Target: DUF4406 domain-containing protein from *Methanobrevibacter* sp.

Target sequence: MSKLKIMLSRPMKGKTKTEIDKDTNEMANLIFDYYGEATYDIMSSIVEDHTEKSELECFSESIFFMSQADMLAMGHGWENSRGCKLEHEIAKAYNVPIIYLDDIKKELCE

Starting nanobody, the first reference, numbered sequentially along the chain: QVQLVESGGGLVQVGGSLRLSCVVSGSVSNILIAGWYRQAPGKRREMVADILSDGSTAYAGSVKGRFTISRDNAKKTSYLQMNNVKPEDTGVYYCRLLDRYEYWGQGTQVTVSS

Co-folded model of the target and the binder:
Amino acid sequence: MSKLKIMLSRPMKGKTKTEIDKDTNEMANLIFDYYGEATYDIMSSIVEDHTEKSELECFSESIFFMSQADMLAMGHGWENSRGCKLEHEIAKAYNVPIIYLDDIKKELCE
Amino acid sequence: QVQLVESGGGLVQVGGSLRLSCVVSGSVSNILIAGWYRQAPGKRREMVADILSDGSTAYAGSVKGRFTISRDNAKKTSYLQMNNVKPEDTGVYYCRLLDRYEYWGQGTQVTVSS
């Protein structure tokens, strides 16, 4: 049985590596709580200290990941992030399913 | 190929201690988050402890003060020190690694007996 491949989209600009890691962990935990058993694989961009990649090169890697993903998961604050908004627009245009983790979090807290 | 191998599980008496280890084999570029989860019979798998790349930790309320997560990046190993164990700690313990991808171990059984 193939696992569902879920790409994470979360704001990274202006955030430290620690802040990004905390956001990533929260997203992963919400996905785990929502789907339950390990029926998915998470795909995320890694913040690397040594990278010389331009912003556009980093975005091209995100598009590559999205092309292999079954769905895109939008993290908290995505609406105010240029990168997340662009990823969201591409997902809509190419019919990649989208879930919104703020909504999932609200659902799980009921 | 990345594989996570848990060890250290087994039978432990109430109030006792046990140390779980998770060794990563294979090539990973960065280790963002290492964690331990557990699943009791008839229950959903739950988070026990996480340790981030900067060493900061988070714990489930039920284990706080009794369990300690740590990591040795040179050995690509994470540890869960379980002290003062209780019957409700019985279950299968899974290590999780979040790098570019999420990885899970196969689990190790911990049984707390009186």

Every structure and binding outcome described here was computed; nothing was measured in a laboratory.

## Candidate 1: S56G

The mutation replaced S56, in CDR2 of the nanobody, with glycine. In the reference, this small polar residue only grazed K22, a lysine on a helix of the target. All told, the S56G variant was predicted to bind the target no differently, so the reference stayed as it was. G56 made no steady contact with the target. The serine's touch on K22 was so slight that losing it probably cost little, and glycine added no bulk in its place.

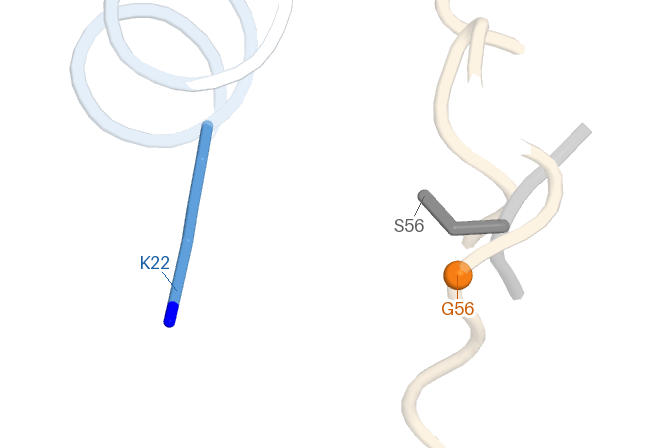
Close-up of S56G beside K22 of the target, with the old side chain in gray, the new one in orange and the target residue in blue. These views use one predicted model apiece and draw its polar contacts as dashes; the discussion ignores those that don't recur across predictions.

## Candidate 2: D54G

D54, also in CDR2, was changed to glycine. In the reference, the aspartate hydrogen-bonded to the target's T18 and lay against the same residue. After D54G, the binder likely bound more loosely, according to the prediction, and the reference was kept. The model did not settle on a trustworthy placement for this variant, so no new contacts can be described. A likely reason is that glycine has no side chain with which to replace the aspartate's hydrogen bond.

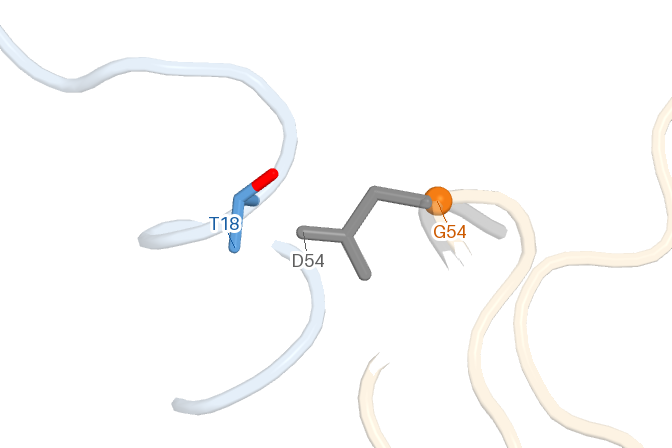
Close-up of D54G near T18 of the target, with the variant laid onto the earlier design's pose.

## Candidate 3: R96N

This mutation fell in CDR3, where R96 hydrogen-bonded to N25 on the target's helix. Asparagine took its place: still polar, but shorter and without the positive charge. My guess, from the prediction, is that R96N weakened binding, and the reference was retained. The modelled position of the variant was too uncertain to show what N96 touched. The shorter side chain may not have reached as far as the arginine did.

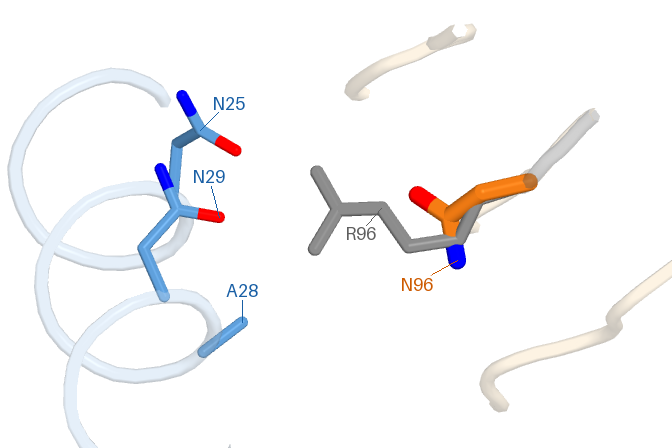
Close-up of R96N with N25, A28 and N29 of the target, the variant laid onto the earlier design's pose.

## Candidate 4: D54E and Y101V

Two mutations were made together. D54 in CDR2 still held T18 by a hydrogen bond and by close contact, and it became glutamate, which keeps the negative charge on a longer side chain. Y101 in CDR3 rested on the target's M43, and it became valine, which is nonpolar but smaller and has no aromatic ring. All told, the D54E, Y101V variant was predicted to bind the target more weakly, and the reference did not change. Neither new residue could be placed reliably. The smaller valine may have covered M43 less well, but the pair was tested only together, so the loss cannot be assigned to either mutation.

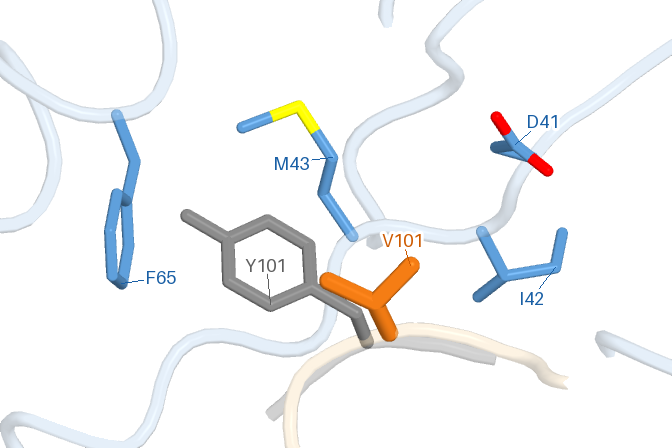
Close-up of Y101V with D41, I42, M43 and F65 of the target.

## Candidate 5: R100N

R100, in CDR3, paired with the target's S44 backbone to backbone, while its side chain lay against I46 and F65. The mutation exchanged it for asparagine. After R100N, the binder likely bound as before, by prediction, and the reference remained in place. N100 kept the backbone pairing with S44 and the contact with F65, and lost only the one with I46. The retained backbone pairing, which does not depend on the side chain's identity, probably helps explain why so little changed.

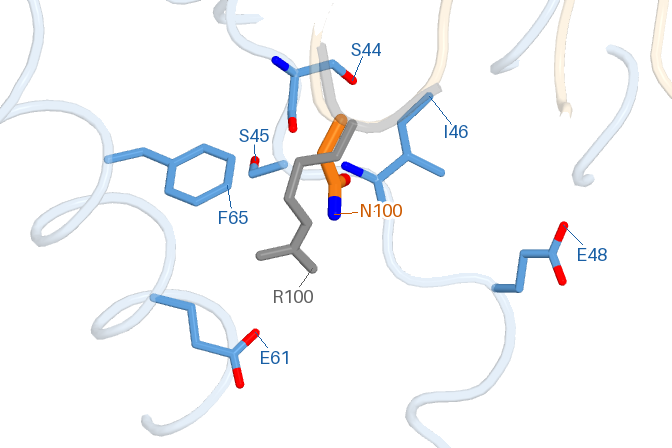
Close-up of R100N with S44, S45, I46, E48, E61 and F65 of the target.

## Candidate 6: I33W

I33, in CDR1, sat against D21, T24 and N25 on the target's helix. The mutation put a tryptophan there, trading a mid-sized aliphatic side chain for a large aromatic one. My guess, from the prediction, is that I33W strengthened binding by a wide margin, and this variant became the new reference. W33 lay against N25 and A28, no longer against D21 or T24. Nearby, L52 gained contact with N25, while R96 lost its hydrogen bond to N25 and R100 moved off I46. The broad aromatic surface of tryptophan likely suited this stretch of helix well enough to outweigh those losses.

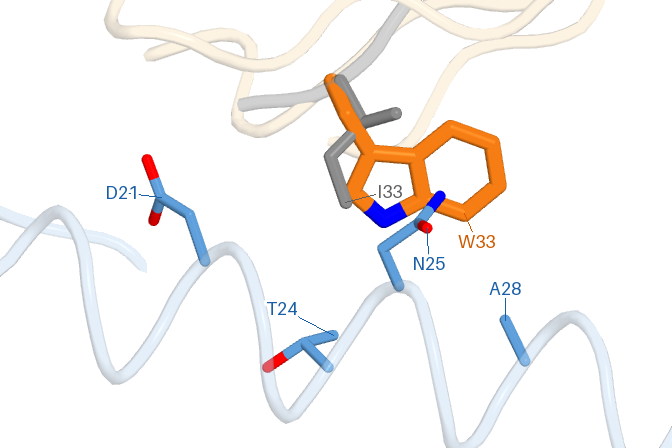
Close-up of I33W with D21, T24, N25 and A28 of the target.

## Candidate 7: L52R

In the new reference, L52 of CDR2 rested on the target's K22 and N25. The mutation replaced this nonpolar leucine with a long, positively charged arginine. All told, the L52R variant was predicted to bind the target much more weakly, and the reference carrying W33 was kept. The model gave no dependable placement for R52. Without one, the contacts do not explain the size of the loss.

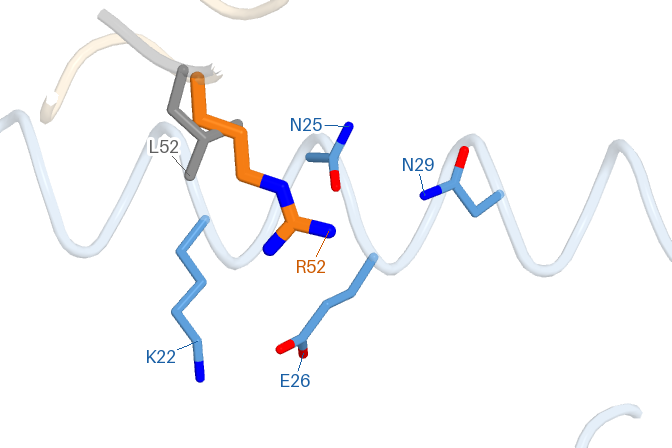
Close-up of L52R with K22, N25, E26 and N29 of the target, the variant laid onto the earlier design's pose.

## Candidate 8: D54S

D54 was mutated again, this time to serine. In this reference the aspartate lay against T18, with no hydrogen bond between them in the model. After D54S, the binder likely bound far more loosely, by prediction, and the reference stood. Where S54 would sit could not be modelled with confidence. Serine is polar but smaller than aspartate and uncharged, and losing the negative charge may have been part of the cost.

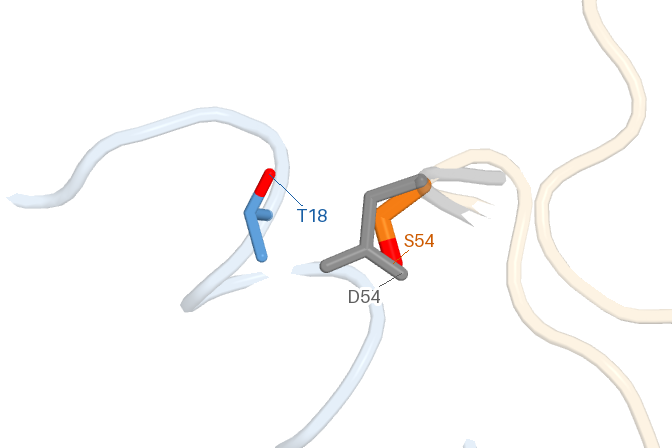
Close-up of D54S near T18 of the target, with the variant laid onto the earlier design's pose.

## Candidate 9: L32Q

L32, in CDR1, sat against D21 and T24 of the target. The mutation swapped this nonpolar side chain for glutamine, which is similar in size but polar. My guess, from the prediction, is that L32Q strengthened binding, and the variant became the reference, now with Q32 beside W33. Q32 kept its contact with D21, added one with I46, and hydrogen-bonded both to T24 and to the backbone of S45. W33 also gained a hydrogen bond to T24, and R100 returned to I46. A polar amide probably suited these polar neighbors better than leucine did.

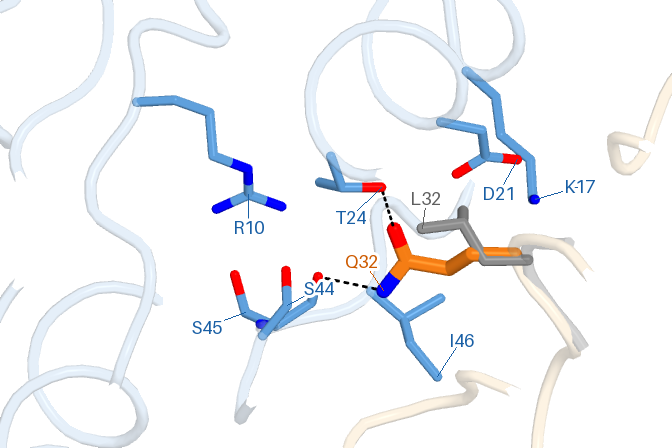
Close-up of L32Q with R10, K17, D21, T24, S44, S45 and I46 of the target.

## Candidate 10: N30M and D99N

Two mutations came together here. N30, in CDR1, lay against the target's I46 and became methionine. D99, in CDR3, just brushed S44 and I46 and became asparagine, losing its negative charge. All told, the N30M, D99N variant was predicted to bind the target more weakly, so the reference was unchanged. M30 stayed on I46 and reached E48, while N99 brushed the same two residues as before. Elsewhere, W33 touched D21, the backbone of S53 hydrogen-bonded to D21, and L98 met T24. Against those gains, W33 lost its hydrogen bond to T24 and Y101 lost one to Q68. Those lost hydrogen bonds may have mattered, but the two mutations cannot be separated.

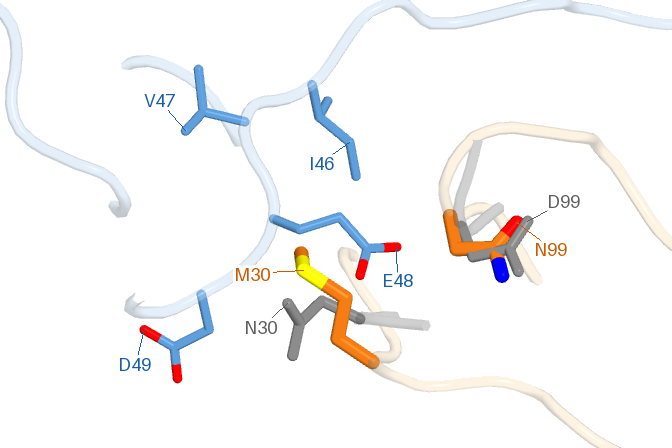
Close-up of N30M and D99N with I46, V47, E48 and D49 of the target.

## Candidate 11: R96V and R100Y

Both mutations were in CDR3. R96 now had only glancing contacts with the target's A28, N29, F32, Y40 and I42, and it became valine. R100 paired with the backbone of S44 and rested on I46 and F65, and it became tyrosine. After R96V and R100Y, the binder likely bound far more loosely, by prediction, and the reference was kept. The model offered no reliable position for either new residue. Valine lacks arginine's length and charge, which may have contributed, but the share of each mutation is unknown.

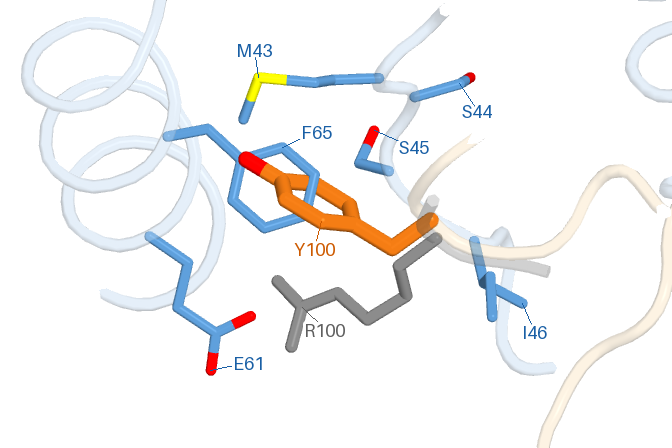
Close-up of R100Y with M43, S44, S45, I46, E61 and F65 of the target, the variant laid onto the earlier design's pose.

## Candidate 12: N30Y and D50Y

N30 in CDR1, resting on I46, was mutated to tyrosine. In the same variant, D50 in CDR2, which hydrogen-bonded to N25 and N29 on the target's helix, also became tyrosine. My guess, from the prediction, is that the N30Y, D50Y pair left binding about unchanged, and the reference held. Y30 moved from I46 to K17 and D21, with a hydrogen bond to D21. Y50 touched N25 but made neither of the aspartate's hydrogen bonds, and Q32 gained one to S44. The gains around Y30 may have offset the losses at position 50, though neither mutation was tested alone.

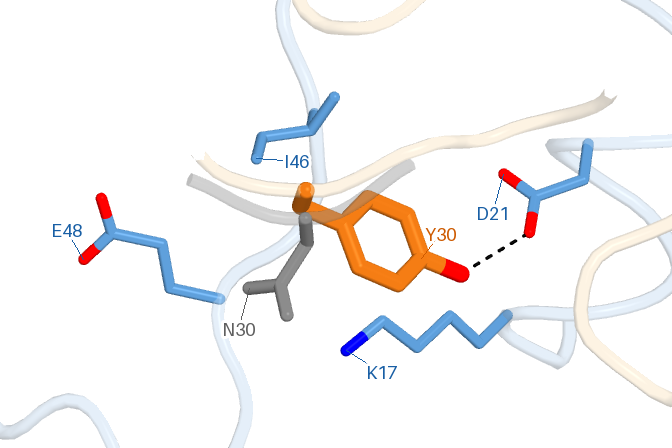
Close-up of N30Y with K17, D21, I46 and E48 of the target.

## Candidate 13: S53M

S53, in CDR2, hydrogen-bonded to the target's D21. The mutation replaced it with methionine, which is longer and nonpolar. All told, the S53M variant was predicted to bind the target about equally well, and the reference stayed. The backbone of M53 hydrogen-bonded to D21 while its side chain lay against the same residue, and the backbone of W33 also bonded to D21. In exchange, Q32 left D21, W33 lost its hydrogen bond to T24, and L98 came away from I42. The new backbone hydrogen bonds to D21 probably made up for the serine's and for some of the other losses.

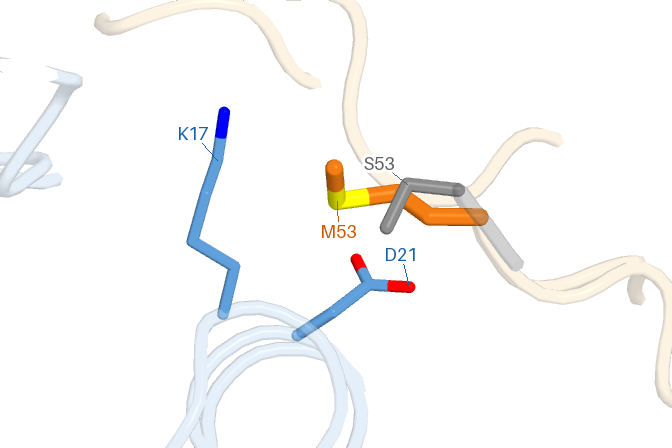
Close-up of S53M with K17 and D21 of the target.

## Candidate 14: I31L

I31, in CDR1, scarcely met the target, with only a faint contact to K17. The mutation to leucine changed the branching of the side chain but neither its size nor its nonpolar character. After I31L, the binder likely bound far more loosely, by prediction, and the reference was retained. L31 had no lasting contact with the target. R96 gained a hydrogen bond to N29 and L98 a contact with T24, but Q32 and W33 both lost their hydrogen bonds to T24, and Y101 moved off F65. Those losses may account for part of the drop, but the contacts do not show why so mild a swap would cause them.

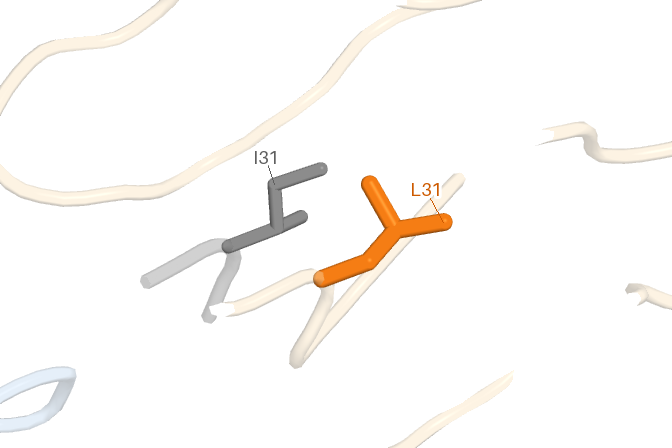
Close-up of I31L, where no target residue is close enough to be drawn.

## Candidate 15: L52R and A58N

Two CDR2 mutations were combined. L52, against K22 and N25, became arginine, as it had in an earlier candidate, and A58, which had no steady contact with the target, became asparagine. My guess, from the prediction, is that the L52R, A58N pair strengthened binding, and the variant became the new reference. R52 still lay against K22 and N25 and added a hydrogen bond to N25, while N58 just reached N29. Elsewhere, R45 formed a salt bridge with the target's E37, D54 formed one with K22, and S53 settled against D21. The added polar and charged contacts likely helped. L52R alone had fared far worse, but in a reference that still carried L32, so the improvement cannot be credited to A58N alone.

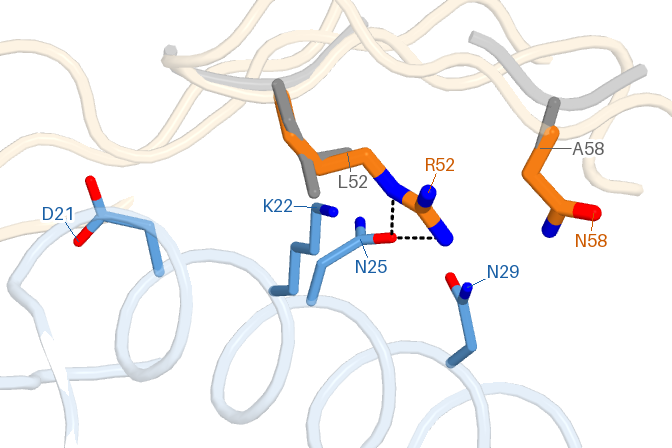
Close-up of L52R and A58N with D21, K22, N25 and N29 of the target.

## Candidate 16: Y101E

Y101, in CDR3, rested on M43 and F65 and hydrogen-bonded to the target's Q68. The mutation replaced the aromatic residue with negatively charged glutamate. All told, the Y101E variant was predicted to bind the target much more weakly, and the reference did not change. No believable placement emerged for E101. A charged side chain with no ring was probably a poor match for nonpolar M43 and F65.

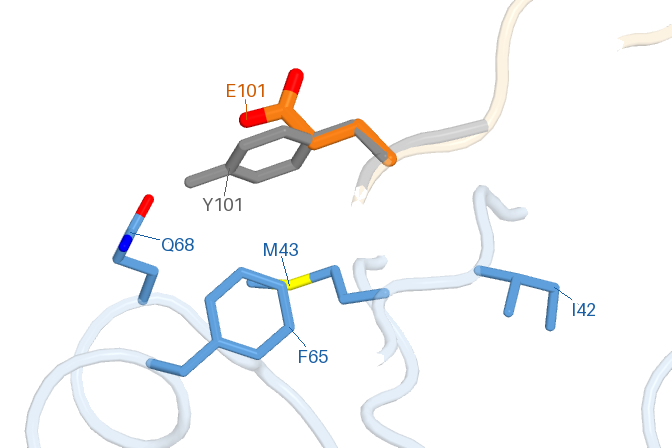
Close-up of Y101E with I42, M43, F65 and Q68 of the target, the variant laid onto the earlier design's pose.

## Candidate 17: E102Q

E102, in CDR3, paired with I42 backbone to backbone, and its side chain hydrogen-bonded to the backbone of I42. It also lay against I42 and D41, although its negative charge sat close to that of D41. The mutation to glutamine removed the charge and kept nearly the same size. After E102Q, the binder likely bound far more loosely, by prediction, and the reference was kept. The model could not place Q102 with confidence. The contacts leave this result unexplained, since removing a like charge near D41 might have been expected to help.

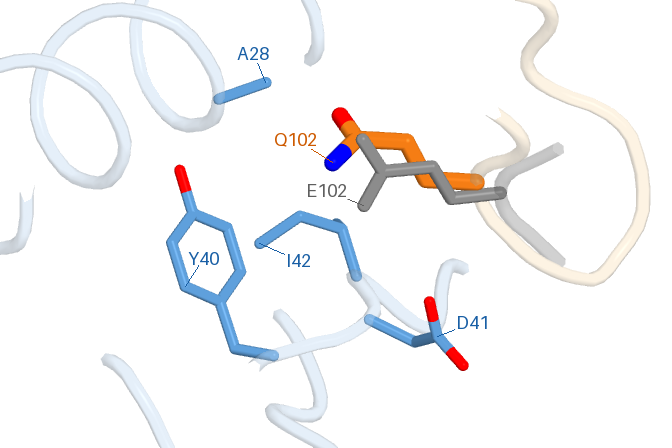
Close-up of E102Q with A28, Y40, D41 and I42 of the target.

## Candidate 18: S56V

S56, still only grazing K22, was mutated to valine, which is bulkier and nonpolar. My guess, from the prediction, is that S56V weakened binding severely, and the reference remained in place. V56 had no steady contact with the target. Q32 gained a hydrogen bond to S44 but lost the one to the backbone of S45, S53 came away from D21, and the salt bridge between D54 and K22 was gone. The added bulk may have disturbed the neighboring CDR2 contacts, which glycine at this position would not be expected to do.

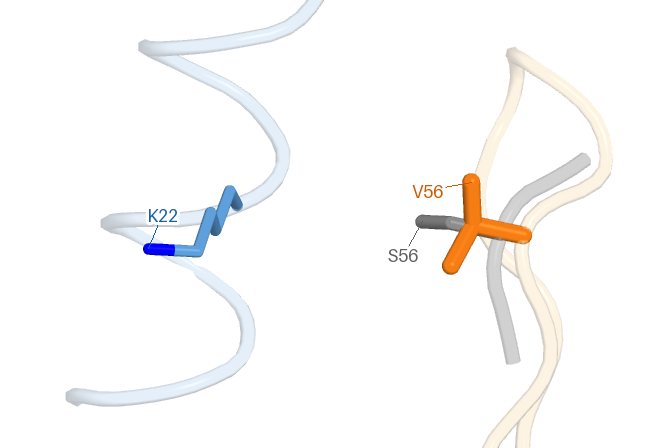
Close-up of S56V beside K22 of the target.

## The best design

The best design overall was the variant from Candidate 15, which carries L32Q, I33W, L52R and A58N. It was predicted to bind far more strongly than the starting nanobody, with a confidently modelled interface.

Best design sequence: QVQLVESGGGLVQVGGSLRLSCVVSGSVSNIQWAGWYRQAPGKRREMVADIRSDGSTNYAGSVKGRFTISRDNAKKTSYLQMNNVKPEDTGVYYCRLLDRYEYWGQGTQVTVSS

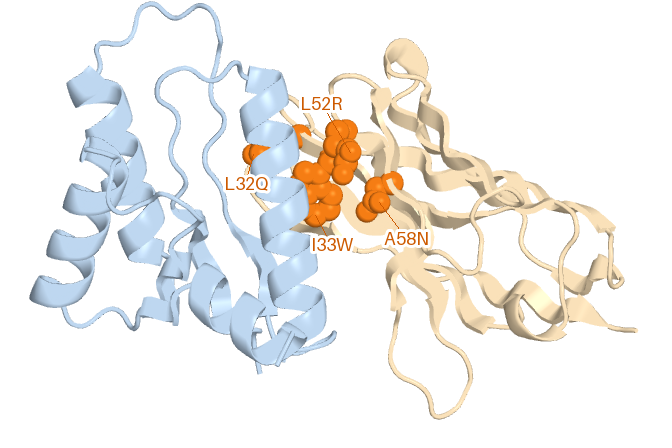
The whole final complex, with the target in pale blue, the binder in pale orange and the side chains that differ from the start as orange spheres.

## What the predictions favor

The predictions favor a large aromatic side chain at position 33, where tryptophan covers T24, N25 and A28 on the target's helix. Beside it, position 32 favors a polar, uncharged side chain such as glutamine, which can hydrogen-bond to T24 and the backbone of S45.

In CDR2, aspartate is the best choice seen at position 54, near T18 and K22. Glycine and serine both did worse there, and glutamate was tried only alongside Y101V. Arginine at 52 is favored only in the company of Q32 and N58, as it did badly in the earlier background. Position 53 tolerated either serine or methionine against D21. Position 56 tolerated glycine but not valine, though in different references, so it seems wise to keep that residue small.

In CDR3, tyrosine at 101 suits the nonpolar patch of M43 and F65, with Q68 in hydrogen-bonding range. Glutamate there is best avoided, and valine looks doubtful, though it was never tested alone. Glutamate at 102 should stay, even though the contacts do not say why glutamine failed. Arginine at 96 is favored over asparagine. Position 100 accepted asparagine, probably because its backbone pairing with S44 survived, while tyrosine there was tried only together with R96V.

Residues with little contact of their own still call for care: the predictions favor leaving I31 alone, since even leucine was costly. N30 and D50 remain open, because every mutation at those positions came paired with another.